Biochemist: The target is a polymerase nucleotidyl transferase domain-containing protein from unclassified Candidatus Micrarchaeota, possibly just one domain of it: MASKADLSIARKFKSELAKRIPLTKMILFGSRAHGKSGKESDFDFIIVSPKFKKMEWCDRSIRLYDCWKPLIPIDMLCYDPDEFEKYKKSLSTVKQAVEQGIVV

The starting design is a 66-residue minibinder: SRRRRARLMLKQARRVLRLAQAARGRLSPESKERLRRLMRRYVRRAGRPSPEFDRLQRAFDEVIAA

The predicted pose of the binder on its target:
Amino acid sequence: MASKADLSIARKFKSELAKRIPLTKMILFGSRAHGKSGKESDFDFIIVSPKFKKMEWCDRSIRLYDCWKPLIPIDMLCYDPDEFEKYKKSLSTVKQAVEQGIVV
Amino acid sequence: SRRRRARLMLKQARRVLRLAQAARGRLSPESKERLRRLMRRYVRRAGRPSPEFDRLQRAFDEVIAA
Repeated sequence: MASKADLSIARKFKSELAKRIPLTKMILFGSRAHGKSGKESDFDFIIVSPKFKKMEWCDRSIRLYDCWKPLIPIDMLCYDPDEFEKYKKSLSTVKQAVEQGIVV
Repeated sequence: SRRRRARLMLKQARRVLRLAQAARGRLSPESKERLRRLMRRYVRRAGRPSPEFDRLQRAFDEVIAA
């Protein structure tokens, strides 16, 4: 289970993201979602938004780094809703995040 | 600690470089400038320069300039 501190960080990040993009879903996954993280572990998120539909893959996450205030590494997997529905069935990382992650 | 901060910022800077490399010139001008700002931010927050940061900065500058 994720710590209360990590969930607070994730919720604050969601709040900042929602000011910039319409959010369909945001999932915290990886070690921080499982409560097996150290202080240096990444925050790993799946971010789903219709805003990403007309964006190149590489451009999707770049603008969102301004919303991330902690001095902790972050990794973002950004999908449009159609991609997310497809990839949660076909990509092991996305499937595991849906099954074992935390919807923020 | 300053060593821990430097490690974390280097890790994040490497992720930025990988993103730029994966894009292979498909980045918008706005995205290029934003990545330059992020890289400067991470270098600044790392505190002291290191050979690893110097190599990373050089590789990043080459990818972005293309």

Where do they meet?

Structural biologist: The binder's first two helices lie against a helical stretch of the target carrying Cys58, Ile62 and Tyr65. The site continues over Leu71 and Pro73 to an acidic loop with Glu40 and Asp42. Every structure and outcome here comes from computation, not from bench measurement.

Biochemist: True or false: relative to the starting baseline, changing the binder's leucine 38 to lysine is predicted to favor binding.

Structural biologist: False; it is predicted to disfavor binding strongly. Leu38, in helix 2, rests against the target's Tyr65. With lysine, the complex has no reliable predicted arrangement, so new contacts can't be read. A charge is probably costly against that aromatic surface.

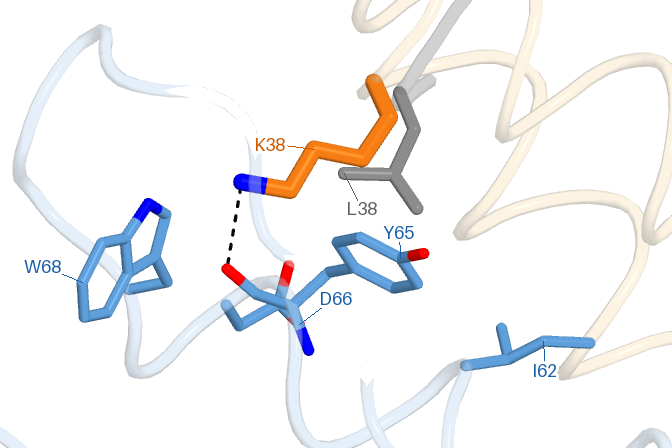
Leucine 38 to lysine near the target's Ile62, Tyr65, Asp66 and Trp68, with the old side chain gray, the new one orange and target residues blue. Here and below, any dashes link polar atoms that lie close in one sampled model; the text goes by what most predictions agree on, which may be fewer bonds.

Biochemist: Should I expect glutamate 30 to glycine to leave binding intact, or change it?

Structural biologist: Expect it to stay intact. Neither residue makes a lasting contact with the target from this helix 2 position, so the baseline stands.

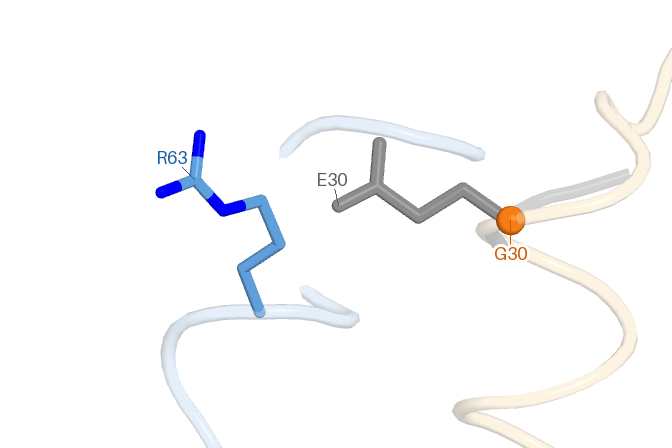
Glutamate 30 to glycine, with the target's Arg63.

Biochemist: Is arginine 26 to tyrosine neutral as far as binding goes?

Structural biologist: Yes, it is predicted to be neutral. This loop arginine only grazes the target's Glu56, Cys58 and Asp59, and tyrosine just brushes Glu56 and Cys58. Little seems to be at stake.

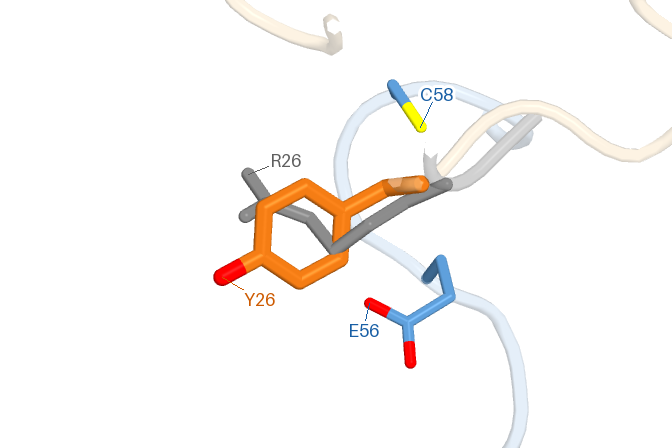
Arginine 26 to tyrosine beside the target's Glu56 and Cys58.

Biochemist: Is complex formation favored or disfavored by leucine 8 to arginine?

Structural biologist: Neither, in the prediction. Leu8, in helix 1, lies against the target's Glu40 and Pro73. Arginine keeps the Pro73 contact, forms a salt bridge with Glu40 and hydrogen-bonds to the Lys39 backbone. The cost of shedding water may offset those polar gains, and leucine stays.

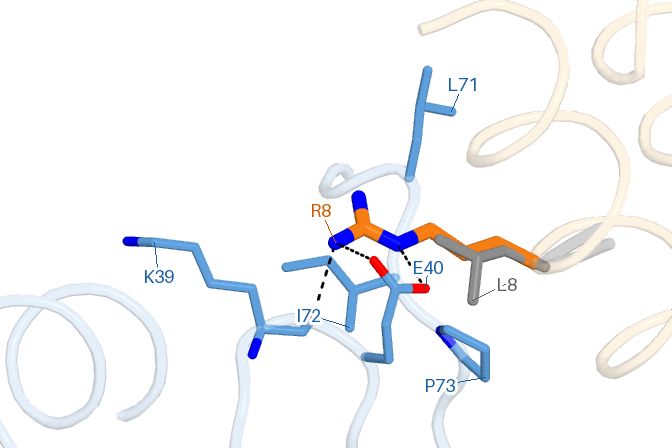
Leucine 8 to arginine near the target's Lys39, Glu40 and Pro73.

Biochemist: Is binding gained or reduced with arginine 41 to lysine?

Structural biologist: Neither; predicted binding is unchanged. In this baseline, Arg41 of helix 2 only skims the target's Tyr65 and Asp66. Lysine, also long and positive, skims Trp68 instead.

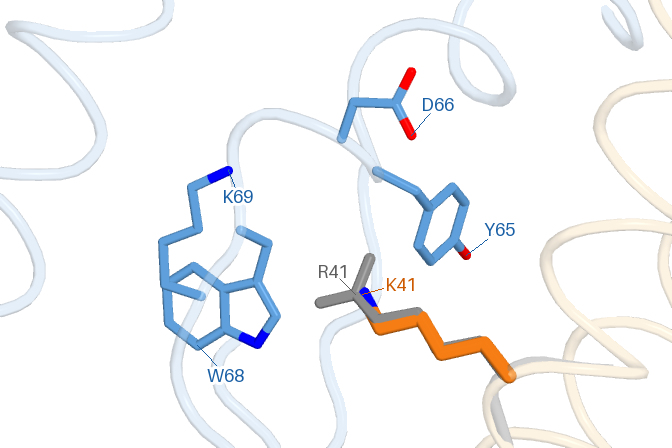
Arginine 41 to lysine near the target's Tyr65, Asp66 and Trp68.

Biochemist: Does tyrosine 42 to phenylalanine do anything to binding at all?

Structural biologist: Yes, it strengthens predicted binding. Tyr42, in helix 2, has only a glancing contact with the target's Tyr65, and phenylalanine has no persistent contact. However, the binder's Val16 now meets Tyr65, so removing the hydroxyl may let the nonpolar surfaces settle together. This design becomes the baseline.

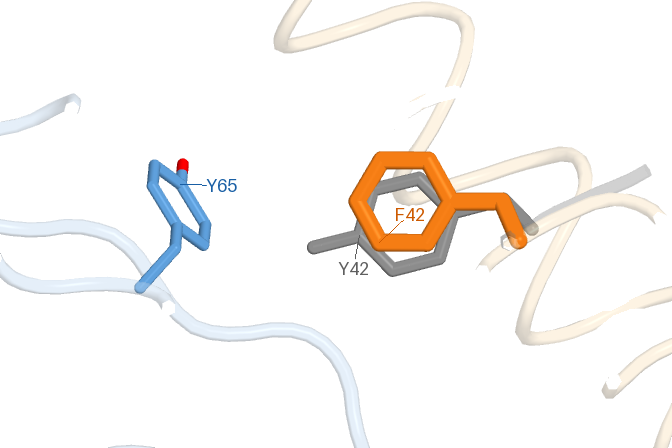
Tyrosine 42 to phenylalanine, with the target's Tyr65.

Biochemist: True or false: against that baseline, leucine 19 to phenylalanine is predicted to favor binding.

Structural biologist: False; predicted binding falls. Both residues reach from helix 1 to the target's Trp57, Cys58 and Ile62. But Val16 loses Tyr65, and the binder's Arg34 comes near the target's Arg20, another positive charge. The larger ring may shift how the binder sits.

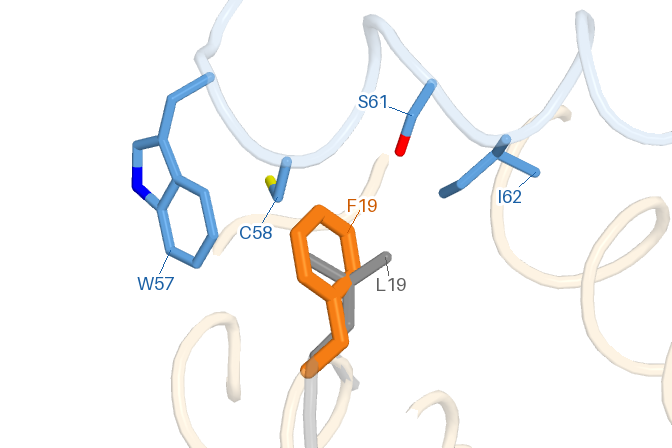
Leucine 19 to phenylalanine beside the target's Trp57, Cys58 and Ile62.

Biochemist: Should I expect methionine 9 to alanine to change binding?

Structural biologist: Yes, expect a change for the worse. Met9, in helix 1, covers the target's Leu71, which alanine can hardly reach. The binder's Leu8 picks up Leu71, but Val16 loses Tyr65. Methionine's long nonpolar chain seems to supply coverage that a methyl group can't.

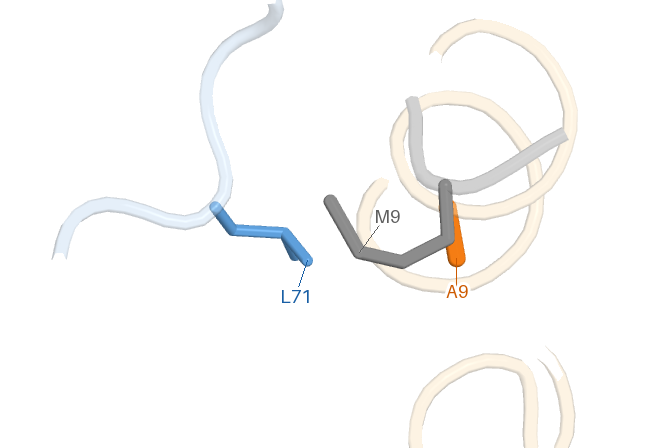
Methionine 9 to alanine beside the target's Leu71.

Biochemist: Is alanine 23 to isoleucine a neutral edit?

Structural biologist: No, it is predicted to be highly detrimental. Both residues, in helix 1, touch the target's Trp57 and Cys58. With isoleucine, the binder's Gln12 gains Tyr65, but its Leu19 loses Ile62 and its Arg34 nears the target's Arg20. I infer that a branched side chain crowds this close approach.

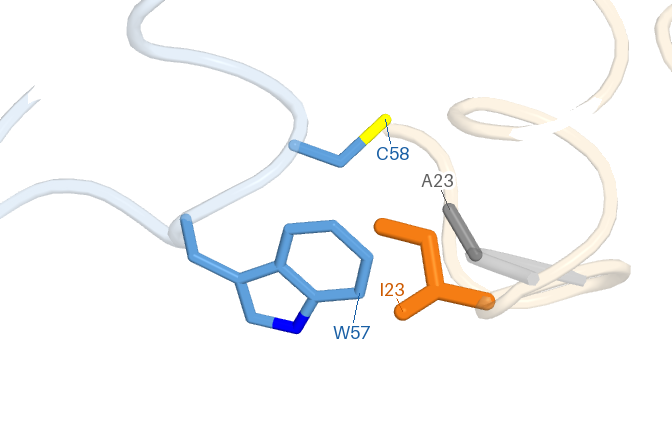
Alanine 23 to isoleucine beside the target's Trp57 and Cys58.

Biochemist: Is complex formation favored or disfavored by arginine 45 to leucine?

Structural biologist: Neither; it is modelled as unaffected. Leucine keeps this helix 2 position against the target's Leu71 but gives up arginine's hydrogen bond to the Lys69 backbone. Elsewhere, the binder's Arg26 pairs with Glu56 while Leu19 loses Ile62. These changes may cancel, and arginine stays.

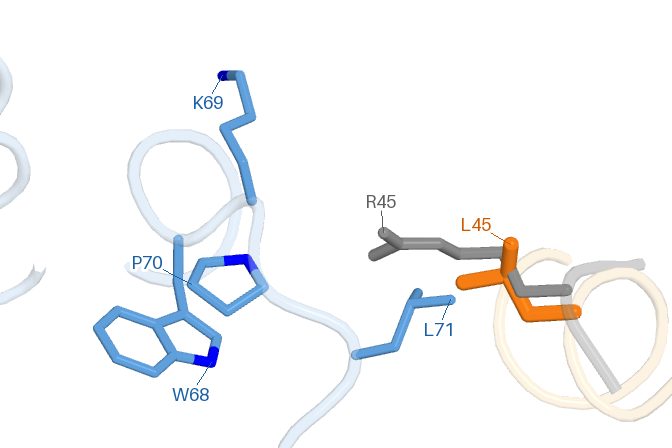
Arginine 45 to leucine near the target's Lys69 and Leu71.

Biochemist: Is binding gained or reduced with arginine 41 to alanine?

Structural biologist: Reduced, by prediction. In the current baseline, Arg41 hydrogen-bonds to the backbone of the target's Tyr65 and Trp68. Alanine makes no stable contact, and Arg34 again approaches the target's Arg20. Since lysine is tolerated in the earlier baseline, reach or positive charge may be what counts.

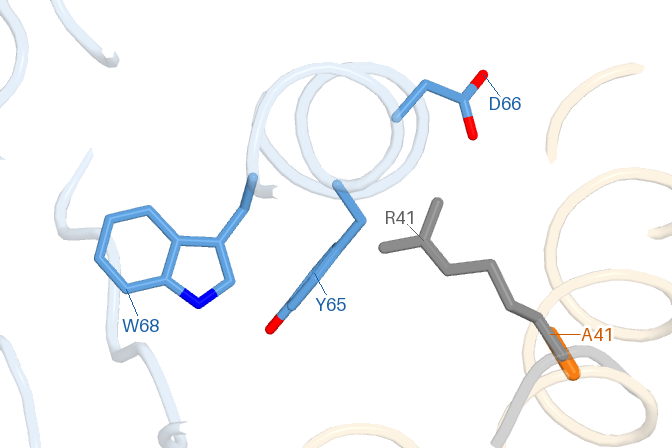
Arginine 41 to alanine near the target's Tyr65 and Trp68.

Biochemist: Does leucine 38 to asparagine do anything to binding?

Structural biologist: Yes, it weakens predicted binding. Asparagine still touches the target's Tyr65 and adds a hydrogen bond to the Ile62 backbone, while the binder's Arg15 gains contact with Ile74. Apparently these don't repay the loss of leucine's hydrophobic surface.

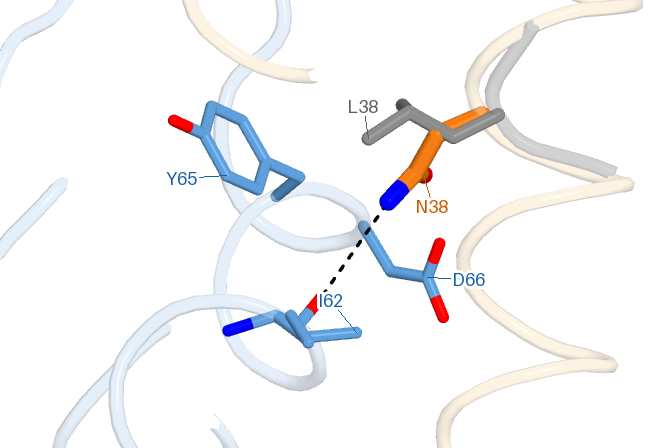
Leucine 38 to asparagine beside the target's Ile62 and Tyr65.

Biochemist: True or false: leucine 38 to valine is predicted to favor binding over the baseline.

Structural biologist: False; the prediction disfavors it. Valine keeps the Tyr65 contact, and the binder's Phe42 and Arg15 come against Tyr65 and Ile74 respectively, but its Arg4 loses a salt bridge with Glu40. Valine is nonpolar yet shorter, so fit presumably matters too.

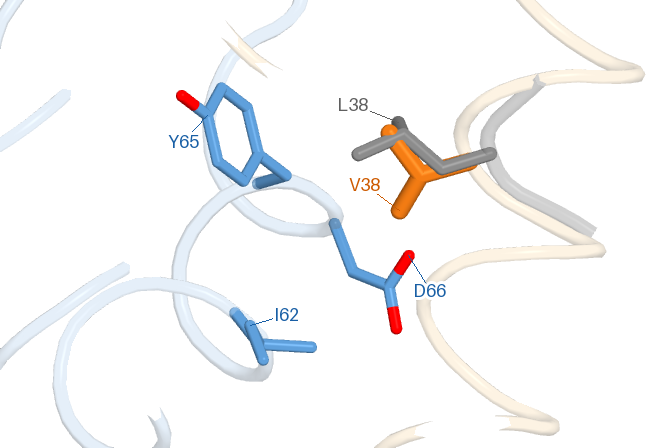
Leucine 38 to valine beside the target's Ile62 and Tyr65.

Biochemist: Should I expect leucine 19 to isoleucine to leave binding intact?

Structural biologist: Yes, expect it intact. Leucine's firm contacts with the target's Trp57, Cys58 and Ile62 become light ones that extend to Ser61 and Tyr65, and the binder's Gln12 gains Tyr65. An aliphatic residue of the same size seems acceptable where phenylalanine isn't. The baseline keeps leucine.

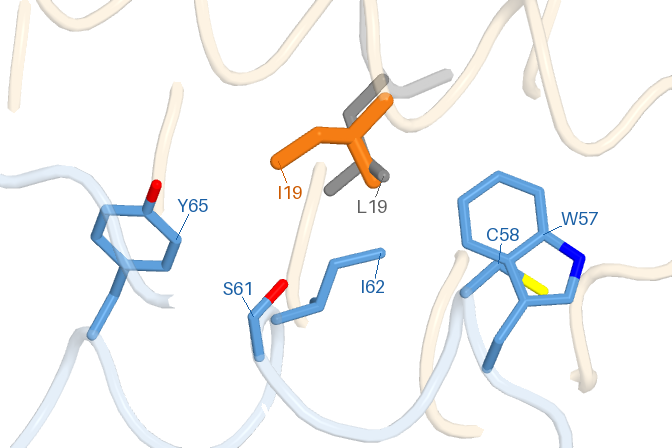
Leucine 19 to isoleucine near the target's Trp57, Cys58, Ser61, Ile62 and Tyr65.

Biochemist: Is leucine 38 to methionine neutral for binding?

Structural biologist: No, it is computed to be detrimental. Methionine also lies against the target's Tyr65, and Arg34 moves near the target's Arg20. The contacts don't fully explain the loss, but together with lysine, asparagine and valine, it suggests a preference for leucine's shape as well as its hydrophobicity.

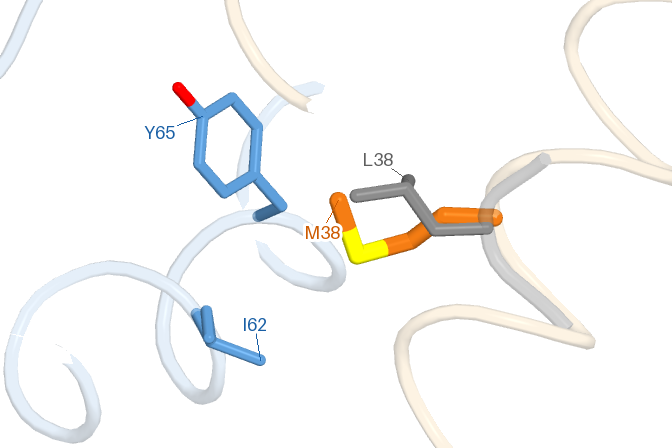
Leucine 38 to methionine beside the target's Ile62 and Tyr65.

Biochemist: Is complex formation favored or disfavored by leucine 8 to glutamate?

Structural biologist: Strongly disfavored, in the prediction. Glutamate keeps the target's Pro73 but loses Glu40. The binder's Arg4 also loses its salt bridge with Glu40, and Val16 loses Tyr65. With leucine and arginine both tolerated here, repulsion from the acidic loop is the likely cause.

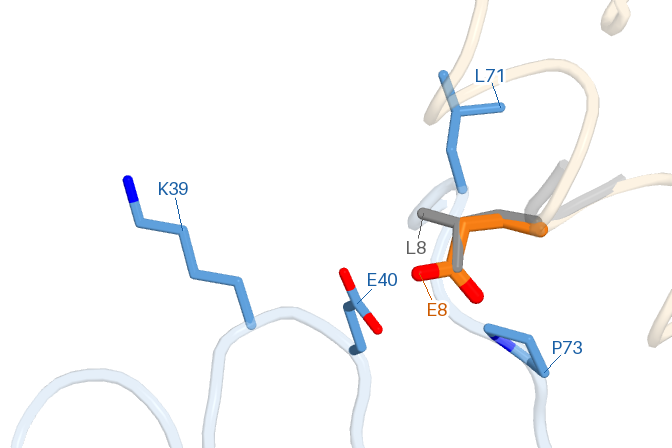
Leucine 8 to glutamate near the target's Glu40 and Pro73.

Biochemist: Is binding gained or reduced with arginine 34 to threonine?

Structural biologist: Gained, as modelled. Arg34, in helix 2, touches the target's Ile62 and forms a salt bridge with Asp66, but also lies against the positive Arg63. Threonine keeps only Ile62. The binder's Arg37 takes over Asp66, its Ser28 hydrogen-bonds to Asp59, and its Gln12 meets Tyr65. Removing a bulky, like-charged neighbor of Arg63 probably allows a closer fit. This is the new baseline.

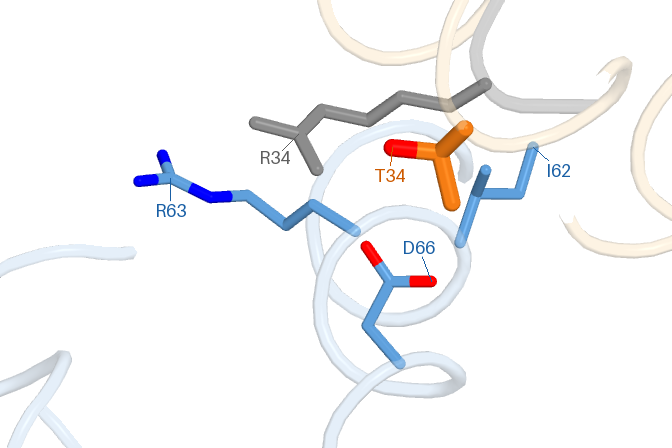
Arginine 34 to threonine beside the target's Ile62, Arg63 and Asp66.

Biochemist: Does threonine 34 to histidine do anything to binding?

Structural biologist: Yes, it weakens predicted binding. Histidine leans on the target's Arg63 instead of Ile62, and the salt bridge from Arg37 to Asp66 disappears. Histidine is mostly uncharged, so size may matter here, beyond charge alone. Threonine stays.

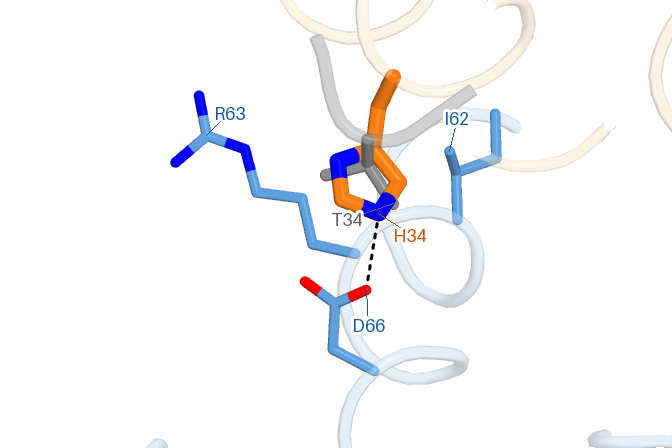
Threonine 34 to histidine beside the target's Ile62, Arg63 and Asp66.

Biochemist: True or false: aspartate 61 to alanine is predicted to favor binding.

Structural biologist: False; predicted binding is unaffected. This position is in the binder's helix 3, where neither residue engages the target. The baseline stands.

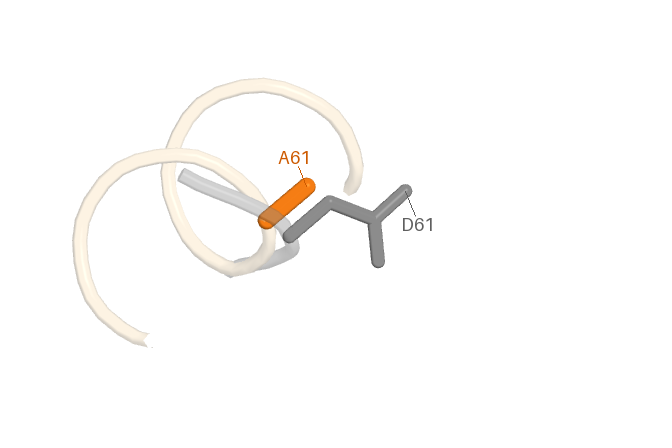
Aspartate 61 to alanine, with no target residue close enough to be drawn.

Biochemist: Which design comes out best overall?

Structural biologist: The one carrying tyrosine 42 to phenylalanine and arginine 34 to threonine. It is predicted to bind far better than the start, with a confidently modelled interface: SRRRRARLMLKQARRVLRLAQAARGRLSPESKETLRRLMRRFVRRAGRPSPEFDRLQRAFDEVIAA

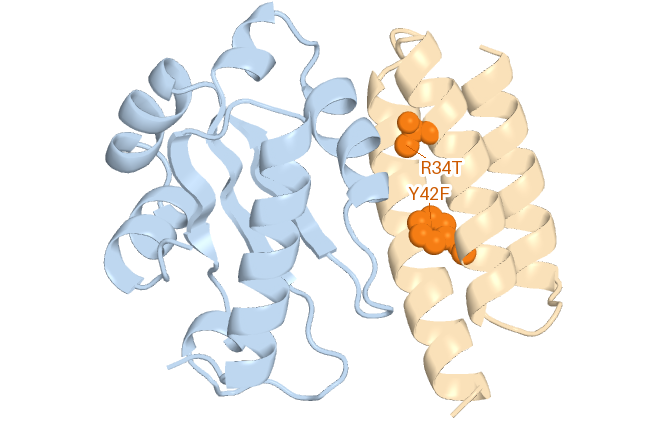
The final complex, with the target pale blue, the binder pale orange and side chains that differ from the start as orange spheres.

Biochemist: So what does this target want from a binder?

Structural biologist: The predictions favor a closely fitted nonpolar center. That means leucine at binder position 38 and Val16 against the target's Tyr65, leucine or isoleucine at 19 by Trp57, Cys58 and Ile62, little alanine at 23, and long methionine at 9 over Leu71. They prefer phenylalanine to tyrosine at 42, and compact threonine at 34 beside Ile62.

Around that center, they favor a long, positive side chain at 41, where arginine reaches the target's backbone. The best model also pairs the binder's Arg7 with Glu40, Lys11 and Arg15 with Asp42, Arg37 with Asp66, and Ser28 and Ser31 with Asp59, though no edit tests those residues directly. Positions 26, 30, 45 and 61 tolerate the replacements tried.

The predictions argue against a negative charge at 8, extra bulk at 19, 23 or 34, trimming 9 or 41 to alanine, and replacing Leu38, above all with lysine.